# A minibinder for 8-oxo-dGTP diphosphatase

The starting design is a 65-residue minibinder that rests two helices against 8-oxo-dGTP diphosphatase from Rhodobacterales.

Target sequence: MGDDSAFAGAKVALFLGADLLVIRRDAHKPIPWPGYLDFPGGGREAGETPEDCVLRETREEVGLDLAAAELSWRRRYVDRAGPVWFFACRLPAERRGQVVFGEEGQGWGLMRPEAYLGHPDAIPHFADRLRDYLASAGA

Starting design: MTRVEKLEMLLAINRQRLADAQAKLAAMSPEEREWRKIQIDIIEDYQDYIEELEEDLAEAREAAQ

Predicted structure:
Amino acid sequence: MGDDSAFAGAKVALFLGADLLVIRRDAHKPIPWPGYLDFPGGGREAGETPEDCVLRETREEVGLDLAAAELSWRRRYVDRAGPVWFFACRLPAERRGQVVFGEEGQGWGLMRPEAYLGHPDAIPHFADRLRDYLASAGA
Amino acid sequence: MTRVEKLEMLLAINRQRLADAQAKLAAMSPEEREWRKIQIDIIEDYQDYIEELEEDLAEAREAAQ
């Protein structure tokens, strides 16, 4: 209940067709997970719901305007920085043409979700949360 | 692949990644304080994920009996 007002950030496992959208993090600064494969999302700004946060960040980072109704799954987790939200969103593959990479990070790409789980640059807690979503969706 | 086989594969992968991350920390200079903290956090997250995978594997093995 009060979870929506007490959170540090939000991320989305964003699918374009069968492929997961990933962002390569900057490798040359002492930031969390340098050079690893990230999902769209980021830190909360004042007054935002978790949905507001992930929609804003997705627009900023990859140029996609999502509706809250397109977020098909959400779950709350606790990171080192506190409570966070993890969403899933599945879009038709043709939305790939709408991607406009915002300049944060080293670029973006697409991969099968199974490839992310086995990827050497996958962030472990994102892999774990992606597994939670895939298990719920396969039920 | 069965669920057990998938989990065994993910464990093997992530145990190797943990080992590599630990070796990287051991090679870092004590003066690299920010980079060392980043690497420690990475190691801890791999440890947490491996624990989750181990729990999932135990459940999968019980279910396969």

Helix 2 supplies most of the interface, running from the target's P30–P34 loop, past R80, to its P124–R131 helix. Helix 1 meets target L117–P120. All structures and binding effects here are computed, not measured. Each variant is built on and compared with the reference, the best design so far.

## The loop around target W33

Might W35Y/D45E be expected to bind more poorly? Binder W35 lies against target H28, K29, P30 and P34, while binder D45 touches W33 and P124 and hydrogen-bonds to H125.

Result: Yes, far poorer binding is expected. Y35 hydrogen-bonds to the loop's backbone but loses P34, and E45 keeps its H125 bond but loses P124. Reduced packing may be responsible, though this pair cannot show which substitution matters.

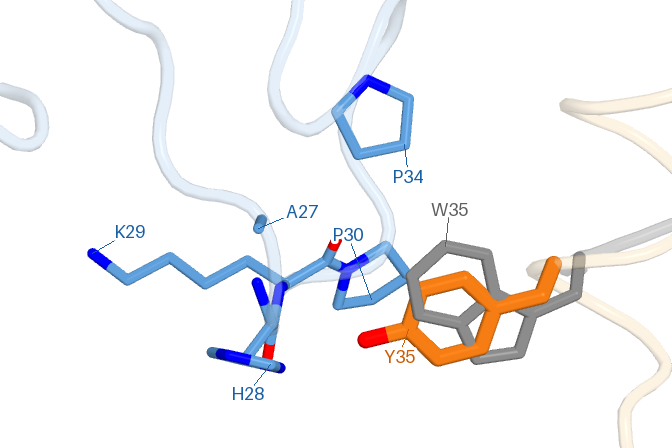
W35Y beside target H28, K29, P30 and P34, with the old side chain gray, the new one orange and target residues blue. Each close-up shows one of several predicted models, with close polar atoms joined by dashes; only those that persist from model to model count as bonds in the text.

Does I42S, which replaces an isoleucine resting on target W33, hurt or help?

Result: It hurts predicted binding badly. No reliable bound arrangement emerges, probably because a small polar serine cannot cover the tryptophan ring.

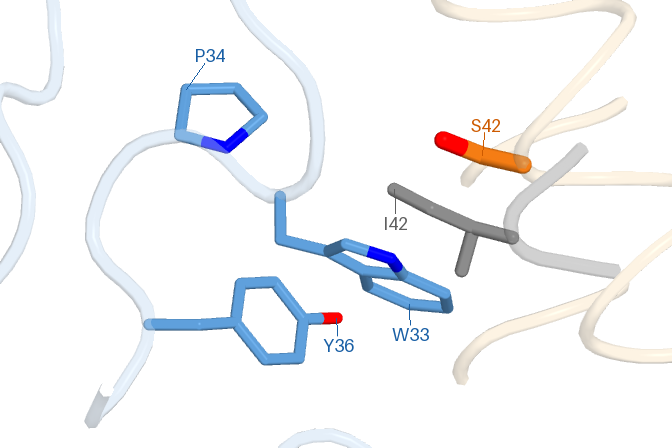
I42S beside target W33, P34 and Y36.

## The surface from target L117 to P124

Does L10M hurt binding? Binder L10 sits against target L117.

Result: Yes, predicted binding falls sharply, and the binder cannot be placed with confidence. The longer, more flexible methionine may fit here less well than a compact, branched side chain.

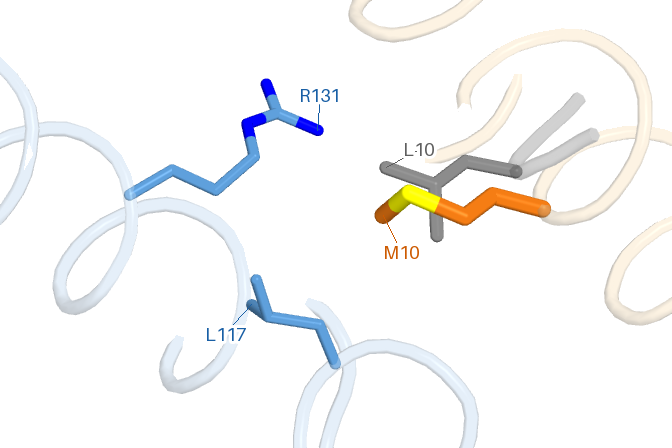
L10M beside target L117 and R131.

Does I13L make the binder bind better? Binder I13 only grazes target G118.

Result: Yes, predicted binding goes up, and this variant becomes the reference. L13 settles against G118, suggesting that leucine's shape better reaches the backbone that glycine leaves exposed.

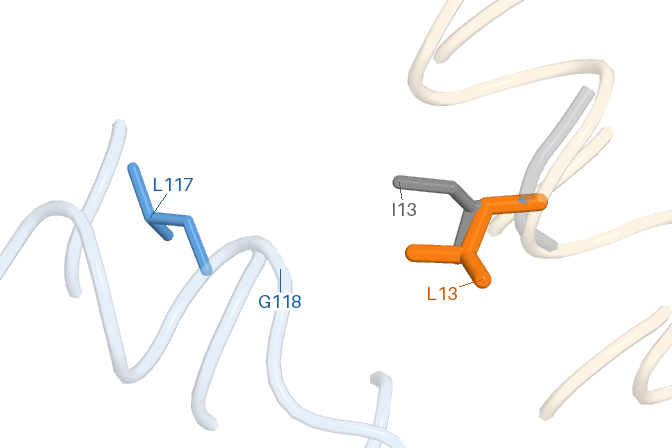
I13L beside target L117 and G118.

Does Y46R gain or lose affinity? The binder's tyrosine leans on target P124.

Result: It loses a great deal of predicted affinity. R46 trades P124 for contact with target W33 and a hydrogen bond to Y36, while binder D45 loses its hold on P124 and H125. The ring may help seat this stretch of helix.

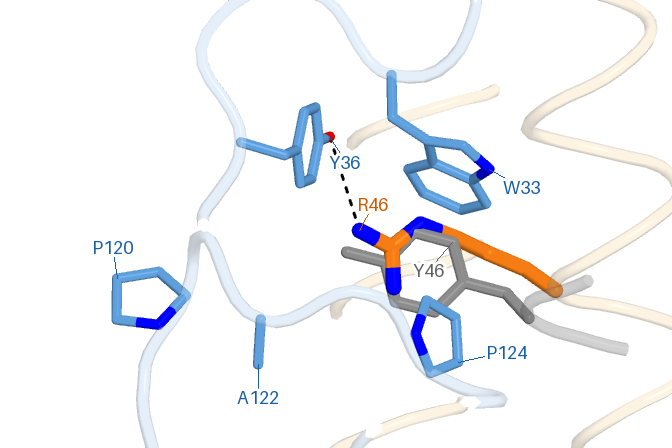
Y46R among target W33, Y36, P120 and P124.

How would R17Q/S29G change engagement? Binder R17 touches target P120, while S29, in a binder loop, makes no lasting target contact.

Result: Modelled engagement weakens greatly, leaving no dependable pose. Glycine might loosen the loop, but neither substitution can be blamed individually.

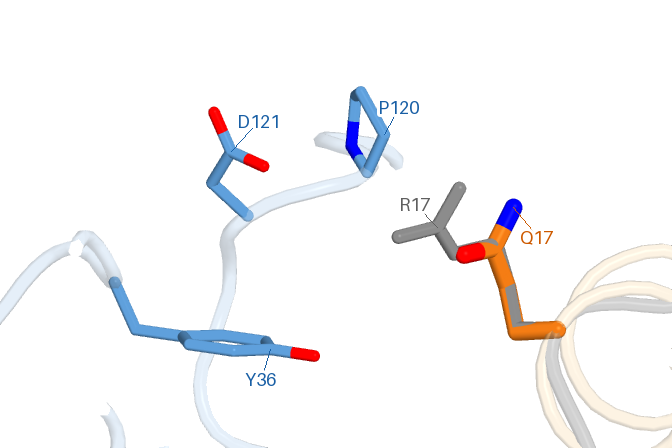
R17Q laid onto the earlier design's pose, near target Y36, P120 and D121.

Might K6F be expected to bind more poorly? Binder K6 has no consistent partner on the target.

Result: No, better binding is expected, and K6F joins I13L in the reference. F6 reaches target L117, plausibly extending the nonpolar patch formed by binder L10.

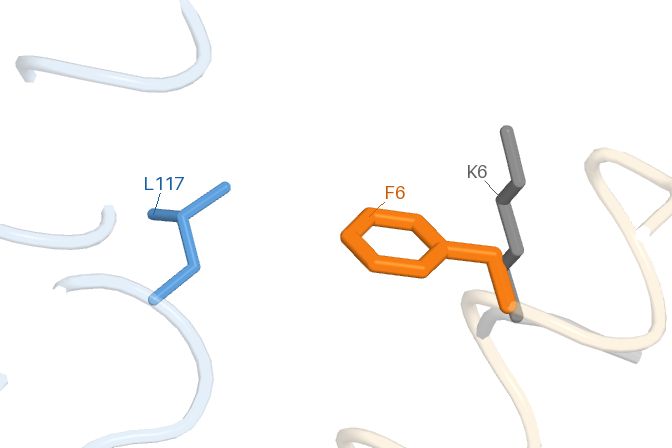
K6F beside target L117.

## Both helices, between target L117 and R131

Does L7F/L10Y hurt or help? Binder L7 brushes target R131, and binder L10 rests on L117.

Result: It hurts predicted binding severely. F7 lies against R131, and Y10 touches L117 and hydrogen-bonds to its backbone, but binder F6 loses L117 and binder R17 loses P120. The added bulk may displace helix 1.

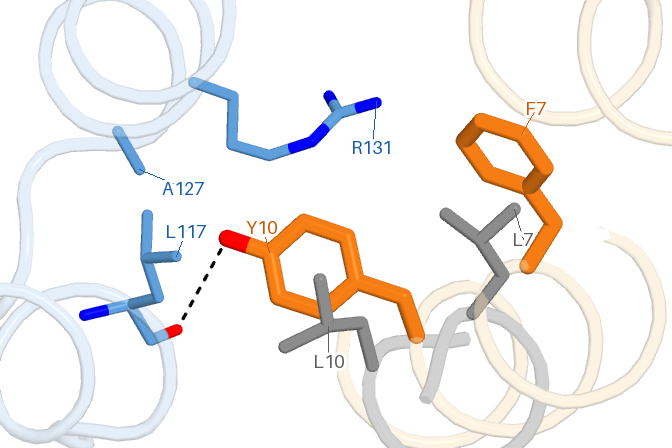
L7F/L10Y beside target L117, A127 and R131.

Does L53A hurt binding? Binder L53 makes only glancing contact with target R131.

Result: Yes, the predicted loss is large. A53 has no stable target contact, binder F6 and L10 both leave L117, and binder R17 loses its bond to G118. This suggests that L53 helps hold the two helices in position.

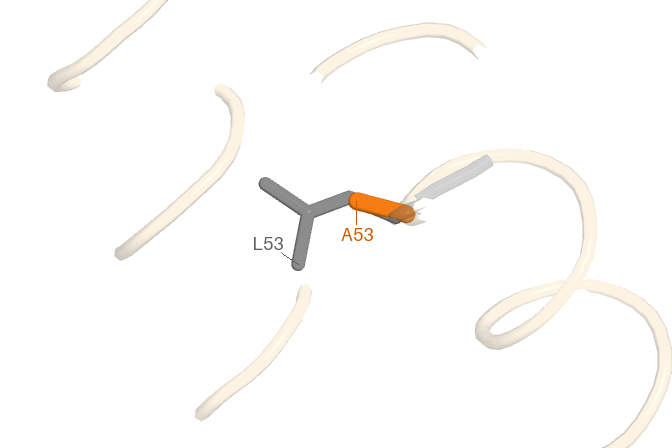
L53A, with the old binder laid onto the new pose and no target residue close enough to draw.

Does L53E, at the same leucine on the fringe of target R131, improve binding?

Result: No, predicted binding is far worse, with no convincing pose. Although glutamate could in principle pair with arginine, this position seems to need nonpolar bulk.

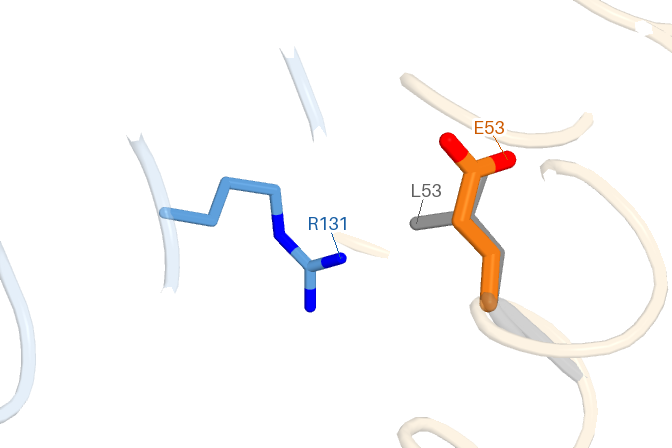
L53E laid onto the earlier design's pose, near target R131.

Does R17M/E52R gain or lose affinity? In the current reference, binder R17 touches target P120 and hydrogen-bonds to the backbone of G118 and H119. Binder E52 sits near the similarly charged target D128.

Result: It gains predicted affinity, and both substitutions enter the reference. M17 keeps P120 without the hydrogen bonds, and R52 forms a salt bridge with D128. Binder L13 also gains packing on G118 and P120, and binder Y46 on W33. Turning repulsion into attraction is a plausible contributor, but neither substitution is tested alone.

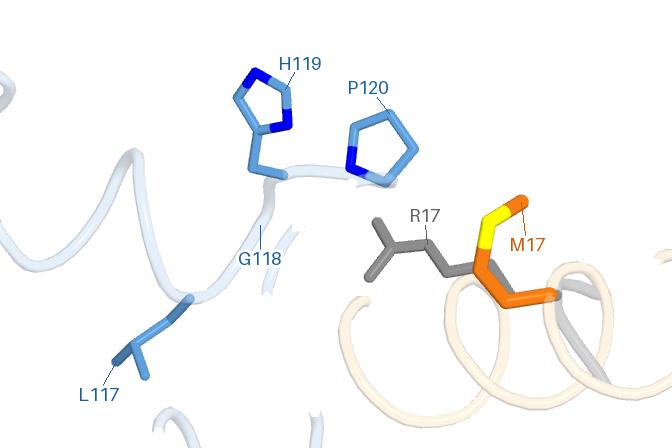
R17M beside target L117, G118, H119 and P120.

## Helix 2 along target H28 to Y36

How would W35L change engagement? The binder's tryptophan spans target H28, K29, P30 and P34.

Result: Modelled engagement is much weaker, and no trustworthy pose remains. Leucine probably cannot cover the loop as the broad indole ring does.

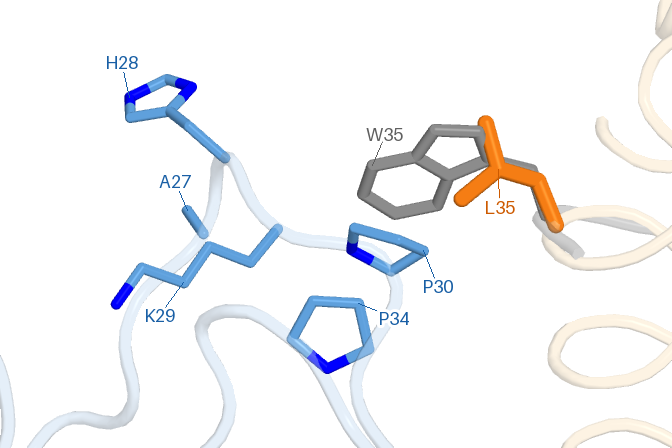
W35L laid onto the earlier design's pose, near target H28, K29, P30 and P34.

Might D45E alone be expected to bind more poorly? Binder D45 now touches target W33 and P124, pairs with R80 and hydrogen-bonds to H125.

Result: No, similar binding is expected, and the reference stands. E45 keeps W33, P124 and H125, though not the salt bridge. This points to W35Y as the likelier cause of the W35Y/D45E loss, although the reference has since changed.

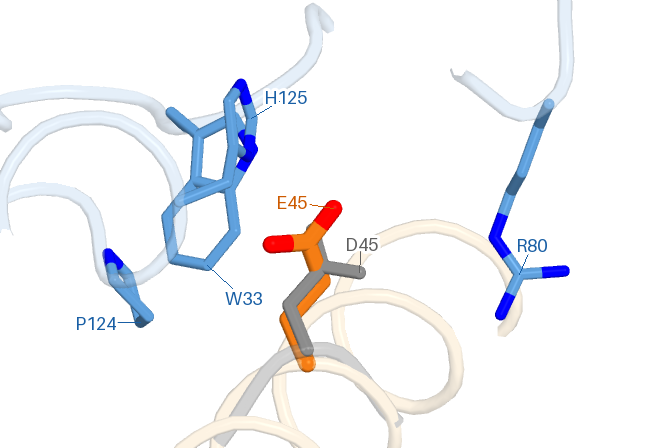
D45E among target W33, R80, P124 and H125.

Does M17Q/I42M hurt or help? Binder M17 rests on target P120, and binder I42 on W33.

Result: Neither; predicted binding is similar, and the pair is not kept. Q17 retains P120 and hydrogen-bonds to its backbone, while M42 reaches both W33 and Y36. Glutamine is thus tolerated here, so the R17Q/S29G loss may reflect the glycine or the different background.

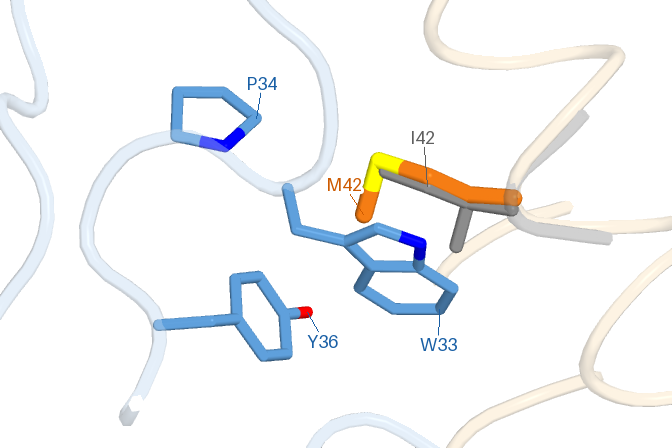
I42M beside target W33, P34 and Y36.

Does L7G/I42V hurt binding? Binder L7 skims target R131, and binder I42 contacts W33.

Result: No, predicted binding is essentially unchanged, so the reference stays. G7 makes no regular target contact, and V42 still meets W33, apparently supplying enough nonpolar surface.

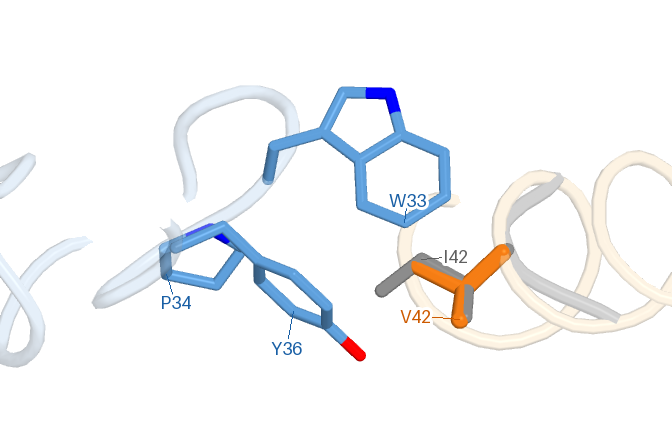
I42V beside target W33, P34 and Y36.

## The target helices bearing L117 and D128

Does L10V, which shortens the leucine facing target L117, improve binding?

Result: No, predicted binding stays about the same, and L10 is retained. V10 only just reaches L117, while binder L13 adds contact with H119. Neighbouring side chains may compensate for the smaller residue.

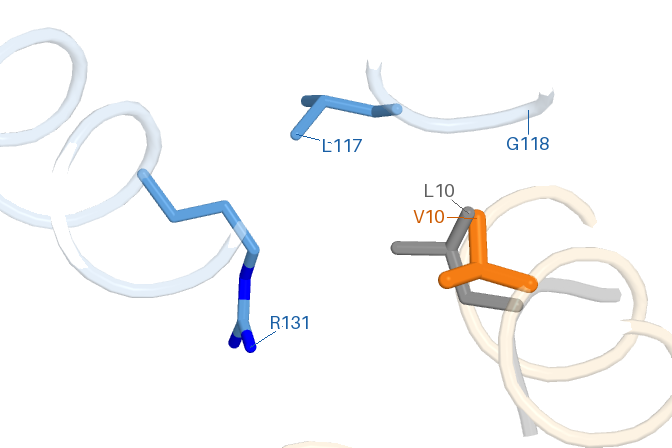
L10V beside target L117, G118 and R131.

Does D56E gain or lose affinity? Binder D56 forms a salt bridge with target R131.

Result: Neither; predicted affinity is about the same, and D56 stays. E56 preserves the bridge, which may be what counts, although it approaches the negative target D128 and binder F6 loses L117.

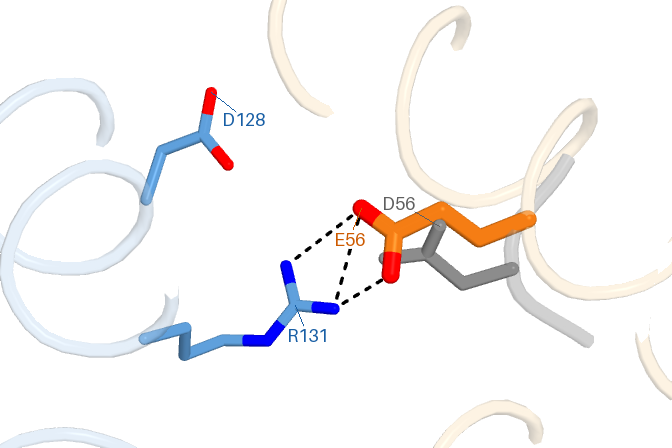
D56E beside target D128 and R131.

How would Y49Q change engagement? Binder Y49 lies across target P124, A127 and D128.

Result: It weakens modelled engagement and is not kept. Q49 retains P124 and D128 but misses A127, while binder L10 leaves L117 and binder D41 loses some contact with R80. The flat ring probably seats the binder better.

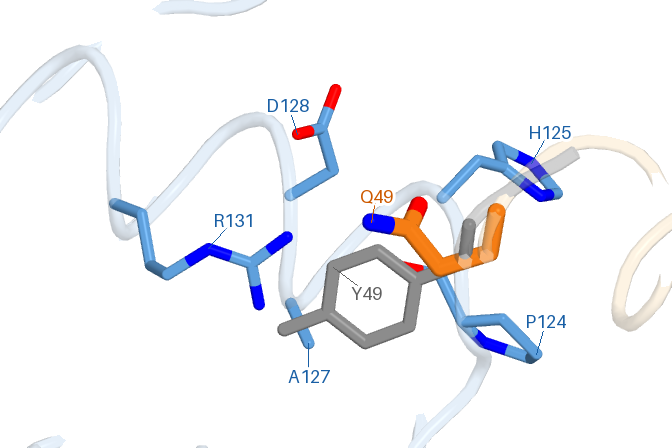
Y49Q beside target P124, H125, A127, D128 and R131.

## The whole interface

The best design is K6F/I13L/R17M/E52R. It is predicted to bind far better than the start, with a confidently modelled interface.

Final sequence: MTRVEFLEMLLALNRQMLADAQAKLAAMSPEEREWRKIQIDIIEDYQDYIERLEEDLAEAREAAQ

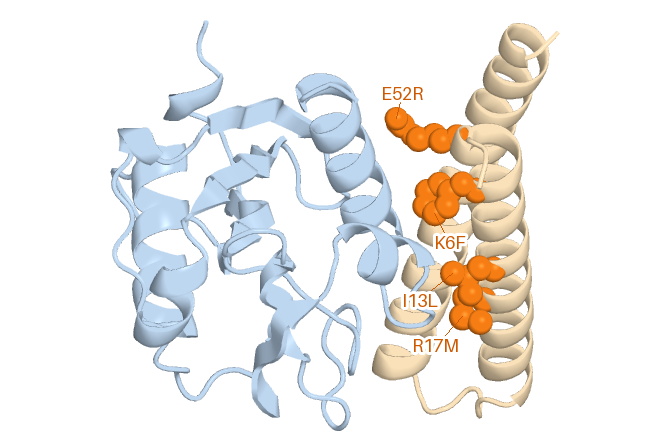
The final complex, with the target pale blue, the binder pale orange and side chains that differ from the start as orange spheres.

What does this target want from a binder? On helix 2, the predictions favor aromatic rings against the target's prolines: W35 over P30 and P34, and Y46 and Y49 around P124. Binder position 42 calls for a nonpolar side chain against target W33, with methionine and valine both tolerated in paired substitutions. Position 53 favors leucine despite its slight direct contact.

On helix 1, they favor a nonpolar face of F6, L10 or V10, and L13 against target L117–P120, with methionine or glutamine accommodated at 17. The best design also matches charges: binder D41, E44 and D45 face target R80, binder R52 faces D128, and binder D56 faces R131. Either acid serves at 45 and 56.

The predictions argue against replacing the helix 2 aromatics, and against serine at 42, alanine or glutamate at 53, methionine at 10, and the pairs L7F/L10Y and R17Q/S29G.